Side-chain swaps in a nanobody against a VRR-NUC domain-containing protein

The target was a VRR-NUC domain-containing protein with this sequence: MLENKIERYLKDEIEKINGKTFKFSSPGNNGVPDRIILHQGNTYFVELKKPGEKLRPLQKAVKKRFNKLGFNVYVLDSIDSVNGFIANIGGDQFHD

The starting nanobody, numbered sequentially like the target, was: EVQLVESGGGLVQAGGSLRLSCVASGITGLPALMAWYRQPPGNERDWVATILGDIELYADSVKGRFTVSRDNAKNTLYLQMNSLEPEDTATYYCWDQKNKIWGQGTLVTVSS

Co-folded model of the target and the binder:
Amino acid sequence: MLENKIERYLKDEIEKINGKTFKFSSPGNNGVPDRIILHQGNTYFVELKKPGEKLRPLQKAVKKRFNKLGFNVYVLDSIDSVNGFIANIGGDQFHD
Amino acid sequence: EVQLVESGGGLVQAGGSLRLSCVASGITGLPALMAWYRQPPGNERDWVATILGDIELYADSVKGRFTVSRDNAKNTLYLQMNSLEPEDTATYYCWDQKNKIWGQGTLVTVSS
């Protein structure tokens, strides 16, 4: 299954840069992201999608709610998008 | 300047409950994202729960048993731990991601 391949790839690549990937539960909150990524004290939220699949309306609303709190939800639907995400967070691009 | 102090740990029998507190000082309000981690004896620190605003996120190992909450008026983060198991034995730490500050930890020991 292609989605399992992307999920496994994400986990493996995150571990290579000393991060961790978790599934999580959020009772009472529908449309929350699939994964939380922890890397160097930073928290990243990830929604995994099948190739070409778009965020559903509830997921878009949740992403907007997260954005208002200062956090992006990264939508990853391919190996290439995972590579881009890894390069983005591995480069320490969020300088406070 | 910013300091986090955990409390509420102790010895409890399996099946029991504890409530941990994390009091923040040196700030005017808790950041939107606060988290709990734990370090079992001889193991690395591992993620337990995060609260983002009023959105609660839990690791699979604790879902349904632990509840994270915040009281912004008291600058305090809580972790209610129910149905405790020996595998929950660890030092529990509060994490402030915005300020990159850990608390000193509070030890929880769950006996069989």

All structures and binding effects here were computed rather than measured, and they could be mistaken.

1. The binder bearing p.Ile55Pro/p.Glu56Asp, both in CDR2, was predicted to stick far less well than the starting design, which remained the incumbent. Ile55 had rested against the target's helical Arg65 and Phe66, while the backbone of Glu56 hydrogen-bonded to target Ser26. The variant could not be placed reliably. Proline restricts the backbone and lacks an amide hydrogen, so it may have distorted this stretch.

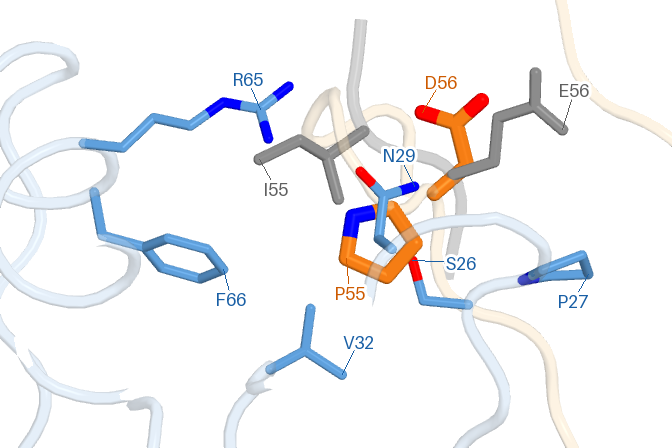
The p.Ile55Pro/p.Glu56Asp variant is laid onto the earlier pose near target Ser26, Arg65 and Phe66, with old side chains gray, new ones orange and target residues blue. Here and below, any dashes link polar atoms that lie close in one sampled model; the discussion ignores those that don't recur across predictions.

2. The p.Ile55Phe/p.Tyr58Arg mutant was expected to bind more avidly, and it became the incumbent. Phe55 kept isoleucine's partners and also reached target Asn29, Val32, Val62 and Leu69. Arg58, like tyrosine, paired its backbone with target Ser25 and leaned on Pro27. The ring's broader fit between loop and helix was the likelier source of the gain, although the swaps were not tested separately.

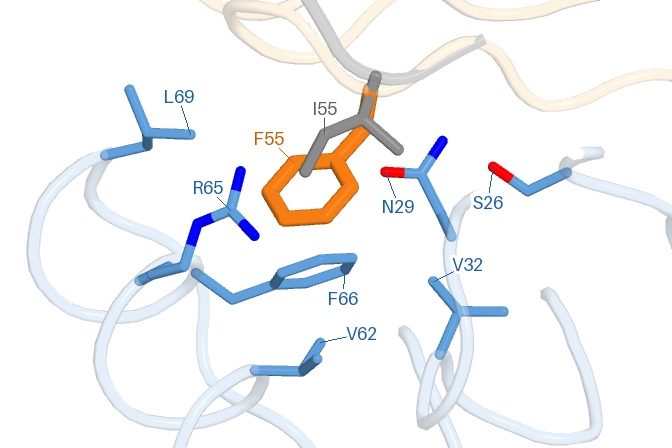
The p.Ile55Phe swap is shown with target Asn29, Val32, Val62, Arg65, Phe66 and Leu69.

3. The p.Leu52Tyr/p.Gly53Ala variant was a much weaker binder than the incumbent in the prediction, with no dependable pose. In CDR2, Leu52 had nestled against the target's hydrophobic Phe45, Phe66, Leu69 and Phe71, and Gly53 had grazed Leu69. Tyrosine may have been too bulky and polar for that cluster, or alanine may have disturbed a turn that needed glycine.

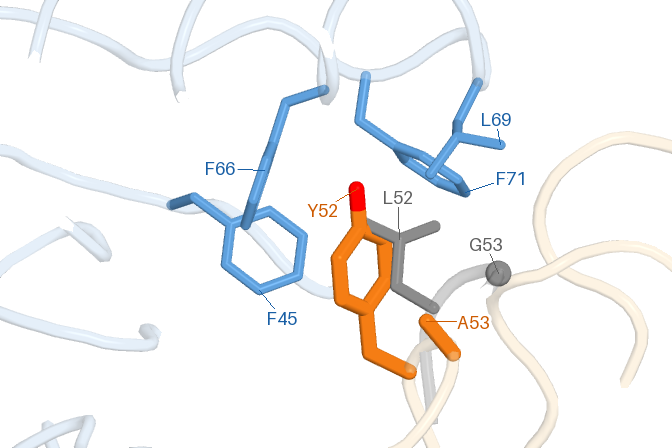
The p.Leu52Tyr/p.Gly53Ala swaps are shown beside target Phe45, Phe66, Leu69 and Phe71.

4. With p.Leu33Ile/p.Arg58Ser, the binder was computed to stick less well than the incumbent. Leu33 in CDR1 had touched target Thr43, Phe45 and Phe71, but isoleucine, which branches closer to the backbone, missed Phe45. Ser58 preserved the backbone bond to target Ser25 while losing Pro27. Either loss of packing could have accounted for the decline.

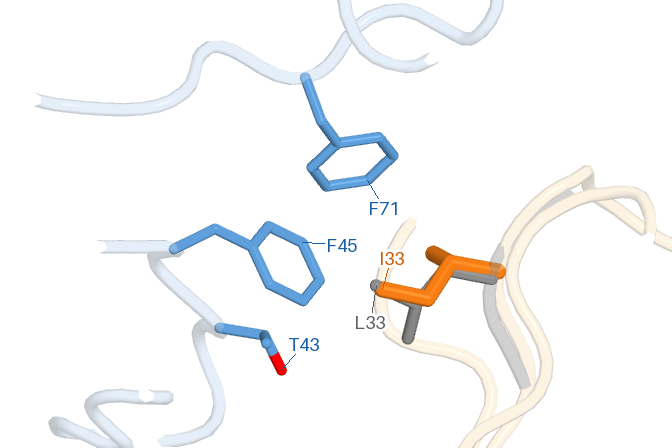
The p.Leu33Ile swap is shown with target Thr43, Phe45 and Phe71.

5. The p.Phe55Leu/p.Glu56Met mutant was predicted to bind less avidly than the incumbent. Leu55 held on to target Val32 and Phe66 but gave up Asn29, Val62, Arg65 and Leu69. Met56 made no lasting contact, so the bond to target Ser26 went too. Being hydrophobic was apparently not enough at position 55, where the breadth of the ring seemed to matter.

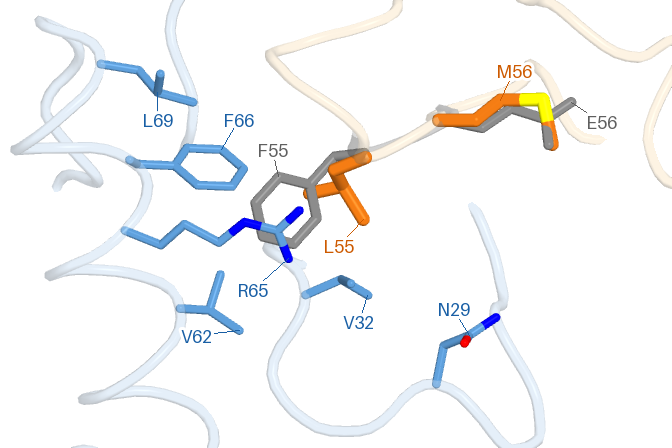
The p.Phe55Leu/p.Glu56Met swaps are shown near target Asn29, Val32, Val62, Arg65, Phe66 and Leu69.

6. The p.Leu52Val/p.Gln97Thr variant was modelled as a weaker binder than the incumbent. The shorter Val52 no longer reached target Leu69. In CDR3, Gln97 had packed against target Asn42 and Thr43 and hydrogen-bonded to both the backbone and side chain of Thr43, whereas threonine bonded only to the backbone of target Gly41.

The changes spread. Binder Ala32 and Phe55 also lost target Leu69, and framework Trp47 lost target Leu38. New contacts from binder Leu57 to target Val32 and Ile36, and from binder Lys100 to target Gly41, evidently did not compensate.

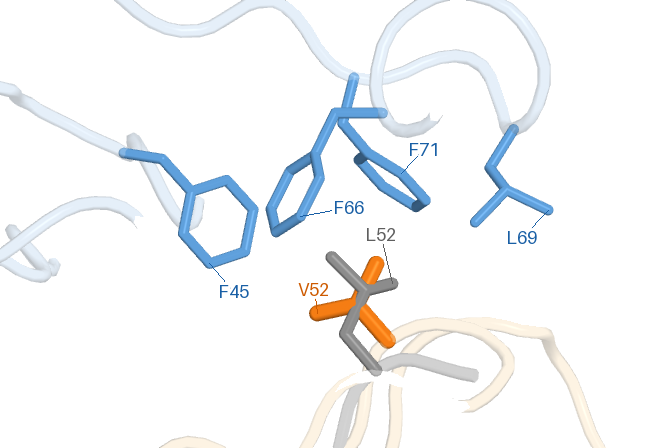
The p.Leu52Val swap is shown with target Phe45, Phe66, Leu69 and Phe71.

7. The binder bearing p.Arg58Tyr/p.Trp95His was predicted to stick better and took over as the incumbent. Position 58 returned to its original tyrosine, with the same contacts to target Ser25 and Pro27. In CDR3, His95 still lay against target Gly41 but lacked tryptophan's hydrogen bond to that backbone. These contacts did not explain the gain, though tyrosine's ring might suit a proline surface better than arginine does.

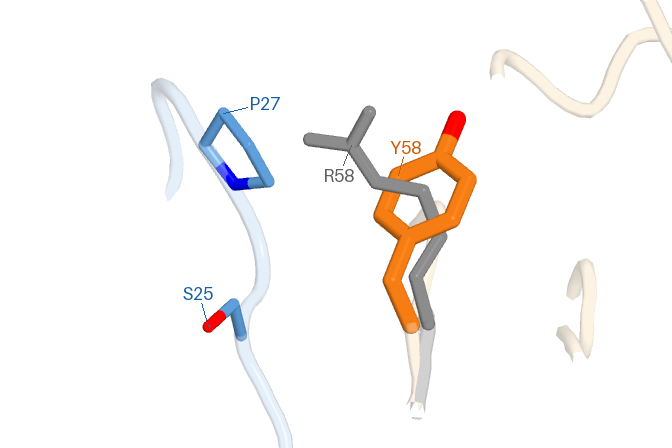
The p.Arg58Tyr swap is shown beside target Ser25 and Pro27.

8. The p.Leu52Val/p.Glu56Asn mutant was expected to bind less avidly than the incumbent. Asn56 retained the backbone bond to target Ser26. Val52 kept target Phe66 and Phe71 but lost Phe45 and Leu69, and binder Phe55 again came away from Leu69. Together with round 6, this suggested that valine was too short to fill the hydrophobic cluster.

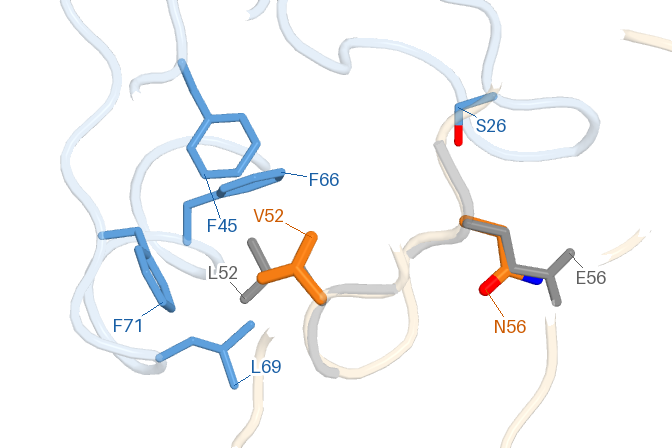
The p.Leu52Val/p.Glu56Asn swaps are shown with target Ser26, Phe45, Phe66, Leu69 and Phe71.

9. The p.Leu52Tyr/p.Glu56Arg variant came out as a far weaker predicted binder than the incumbent, and its placement was uncertain. Tyrosine again replaced the leucine in the target's aromatic cluster, while arginine reversed the charge at the position bonded to target Ser26. The resemblance to round 3 pointed toward crowding by Tyr52, without clearing the arginine.

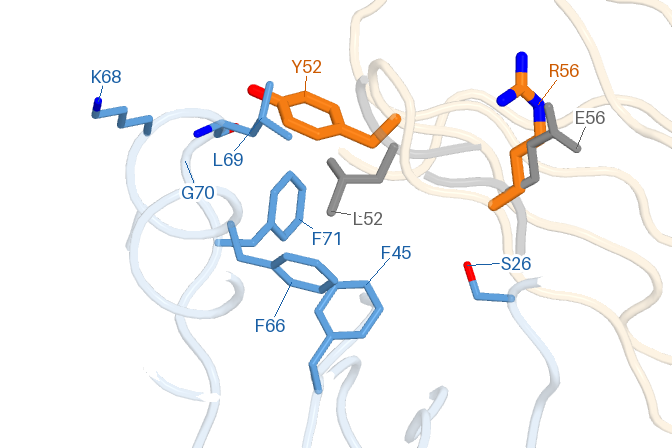
The p.Leu52Tyr/p.Glu56Arg variant is laid onto the earlier pose near target Ser26, Phe45, Phe66, Leu69 and Phe71.

10. Carrying p.Ala32Phe/p.Gln97Thr, the binder was computed to stick far less well than the incumbent, and no convincing complex emerged. Binder Ala32 in CDR1 had only brushed target Leu69, but a phenyl ring may have needed more room than was available. Threonine also removed the long amide side chain that had reached target Asn42 and Thr43.

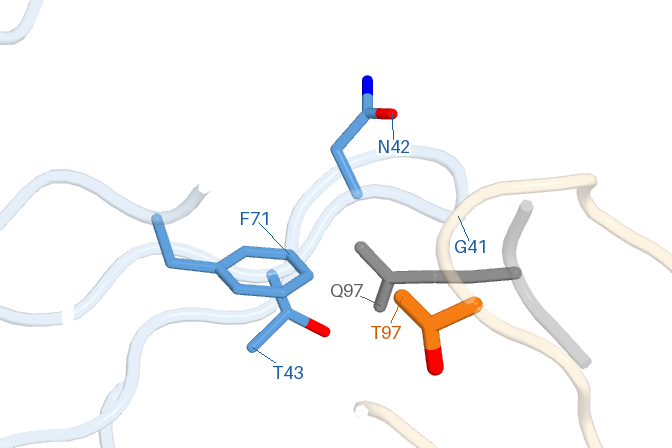
The p.Gln97Thr swap is shown with target Gly41, Asn42, Thr43 and Phe71.

11. The p.Gly53Ala/p.Phe55Ser mutant was predicted to bind much less avidly than the incumbent and had no trustworthy pose. A small, polar serine could hardly cover the surface that Phe55 had spanned, from target Val32 to Phe66 and Leu69. Ala53, seen before in round 3, may also have strained the loop.

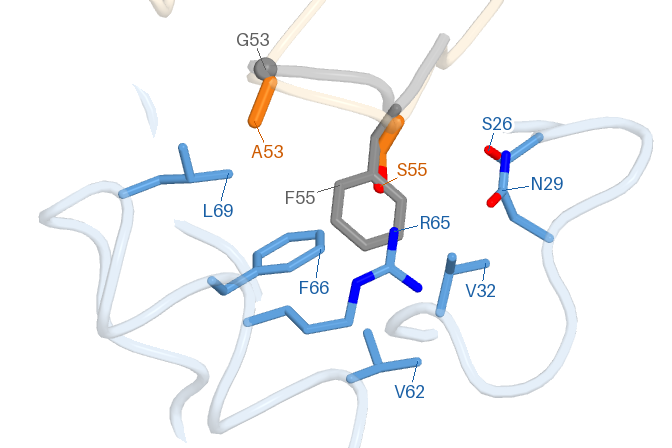
The p.Gly53Ala/p.Phe55Ser variant is laid onto the earlier pose near target Val32, Val62, Arg65, Phe66 and Leu69.

12. The p.Phe55Trp/p.Gln97Leu variant was, by prediction, a far weaker binder than the incumbent, again without a settled position on the target. Tryptophan kept position 55 aromatic but may have overfilled the space between the target's loop and helix. Leucine's side chain could not reproduce the hydrogen bonding of Gln97 to target Thr43. Either change might have been enough.

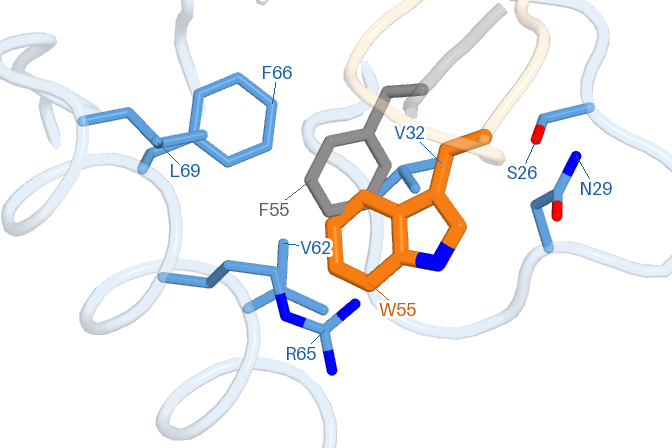
The p.Phe55Trp swap is shown among target Asn29, Val32, Val62, Arg65, Phe66 and Leu69.

13. The binder bearing p.Leu33Ser/p.Tyr58Phe was expected to stick far less well than the incumbent. Phe58 preserved tyrosine's contacts with target Ser25 and Pro27, but Ser33 lost Thr43 and Phe45, retaining only Phe71. CDR3 loosened too: His95 left target Gly41, and Gln97 lost its packing on Asn42 and its bond to the Thr43 backbone. Leu33 may therefore have helped seat the neighbouring loop.

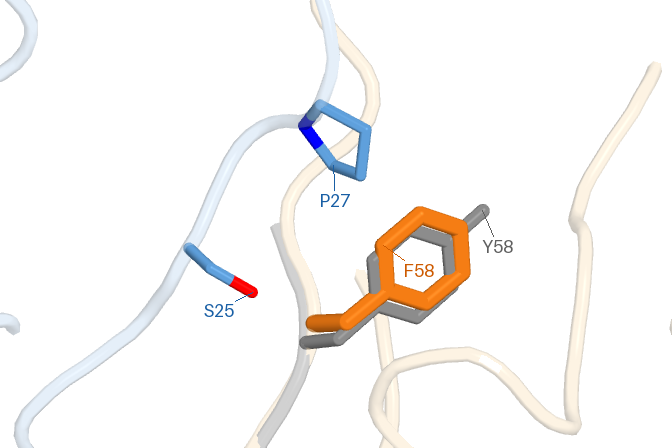
The p.Tyr58Phe swap is shown beside target Ser25 and Pro27.

14. The p.Pro31Ser/p.Ala32Pro mutant was modelled as binding less avidly than the incumbent. Neither residue at position 31 engaged the target consistently, and Pro32, like alanine, only skimmed target Leu69. Binder Gln97 even gained packing on target Phe71, and binder Lys100 a hydrogen bond to Asn42. The contacts left the decline unexplained, though moving the proline may have changed the shape CDR1 preferred.

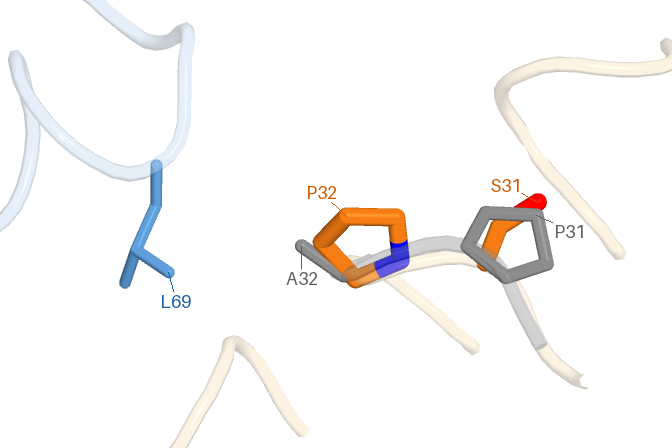
The p.Pro31Ser/p.Ala32Pro swaps are shown near target Leu69.

15. The p.Ala32Val/p.Ala59Pro variant was a stronger predicted binder and became the incumbent. Binder Val32 turned alanine's glancing touch into real packing on target Leu69. In CDR2, Pro59 lightly met target Phe22 and Lys23, where alanine had made no regular contact, while binder Phe55 lost target Val62. Valine may have filled a small gap and proline may have steadied the backbone, but their contributions could not be separated.

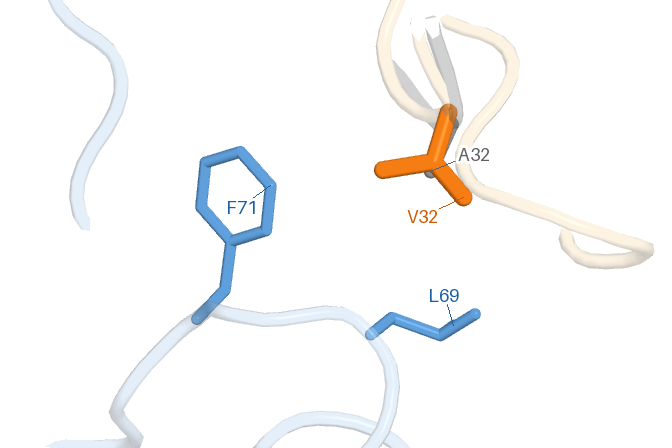
The binder's p.Ala32Val swap is shown with target Leu69 and Phe71.

16. With p.Leu52Ser/p.Leu57Phe, the binder was predicted to stick far less well than the incumbent and could not be positioned with confidence. Both CDR2 leucines had touched target Phe45, with Leu57 also resting on Phe24. Serine probably left the hydrophobic cluster underfilled, while the larger Phe57 may have crowded the target's rings.

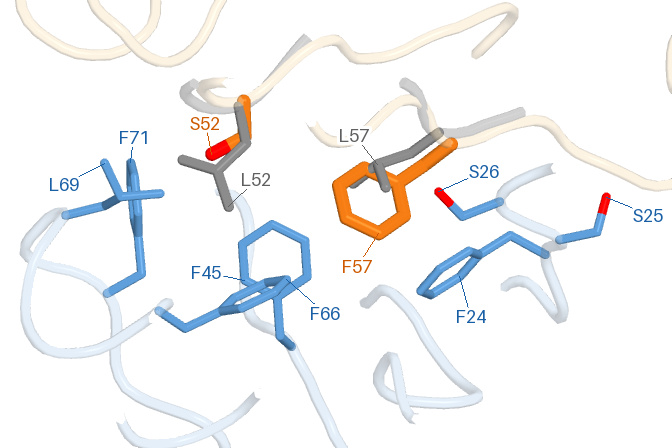
The p.Leu52Ser/p.Leu57Phe swaps are shown with target Phe24, Phe45, Phe66, Leu69 and Phe71.

17. The p.Leu52Asn/p.Lys100Thr mutant was expected to bind much less avidly than the incumbent, and its pose was unreliable. Lys100 in CDR3 had no persistent target contact in the incumbent, so suspicion fell mainly on Asn52. Asparagine is close to leucine in size, but burying its polar amide against target Phe45, Phe66, Leu69 and Phe71 would probably be costly.

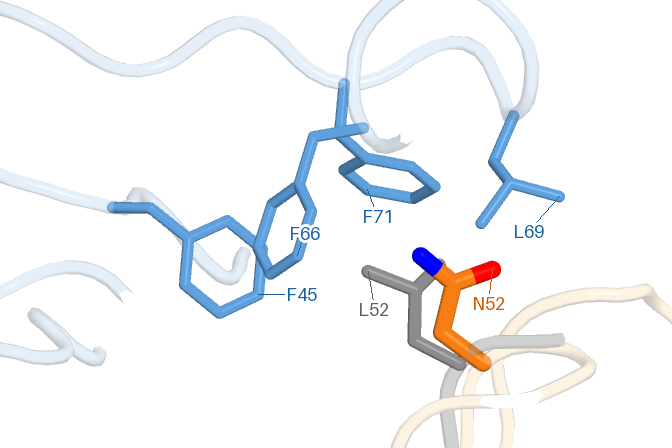
The p.Leu52Asn variant is laid onto the earlier pose beside target Phe45, Phe66, Leu69 and Phe71.

The best design overall came from round 15 and differed from the start by p.Ala32Val/p.Ile55Phe/p.Ala59Pro/p.Trp95His. It was predicted to bind far better than the starting nanobody, through a confidently modelled interface.

Its sequence was: EVQLVESGGGLVQAGGSLRLSCVASGITGLPVLMAWYRQPPGNERDWVATILGDFELYPDSVKGRFTVSRDNAKNTLYLQMNSLEPEDTATYYCHDQKNKIWGQGTLVTVSS

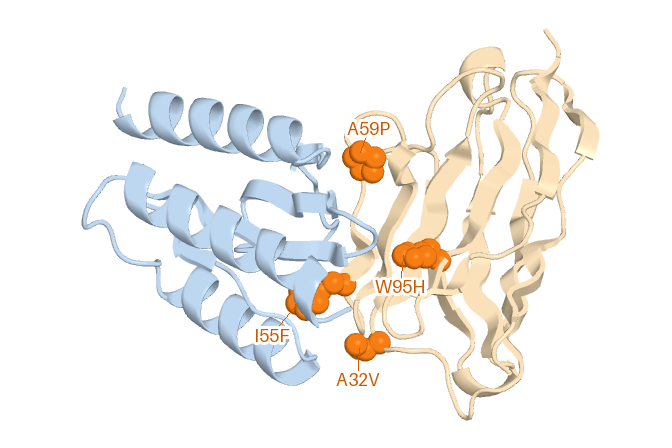
The final complex is shown with the target pale blue, the binder pale orange and the side chains that differ from the start as orange spheres.

What the predictions favored for this target was closely fitted hydrophobic cover of its Phe45, Phe66, Leu69 and Phe71. On the binder, that meant leucines at 33, 52 and 57, a modest valine at 32, and phenylalanine at 55 to bridge the target's loop and helix. Framework Tyr37 and Trp47 extended that cover over target Phe22, Phe24, Ile36 and Leu38, and framework Glu44 formed a salt bridge with target Lys20, although those positions were never varied.

Around this core, the favored designs kept backbone bonds from binder positions 56 and 58 to target Ser26 and Ser25, a side chain at 58 large enough to meet target Pro27, and Gln97 hydrogen-bonded to target Thr43. The binder's His95 and Pro59 accompanied gains without being shown to cause them.

Because swaps came in pairs, the cautions were inferences too. The predictions disfavored shorter, polar or bulkier replacements for binder Leu52, anything tried in place of Leu33, Phe55 or Gln97, a large ring or proline at 32, and alanine in place of Gly53.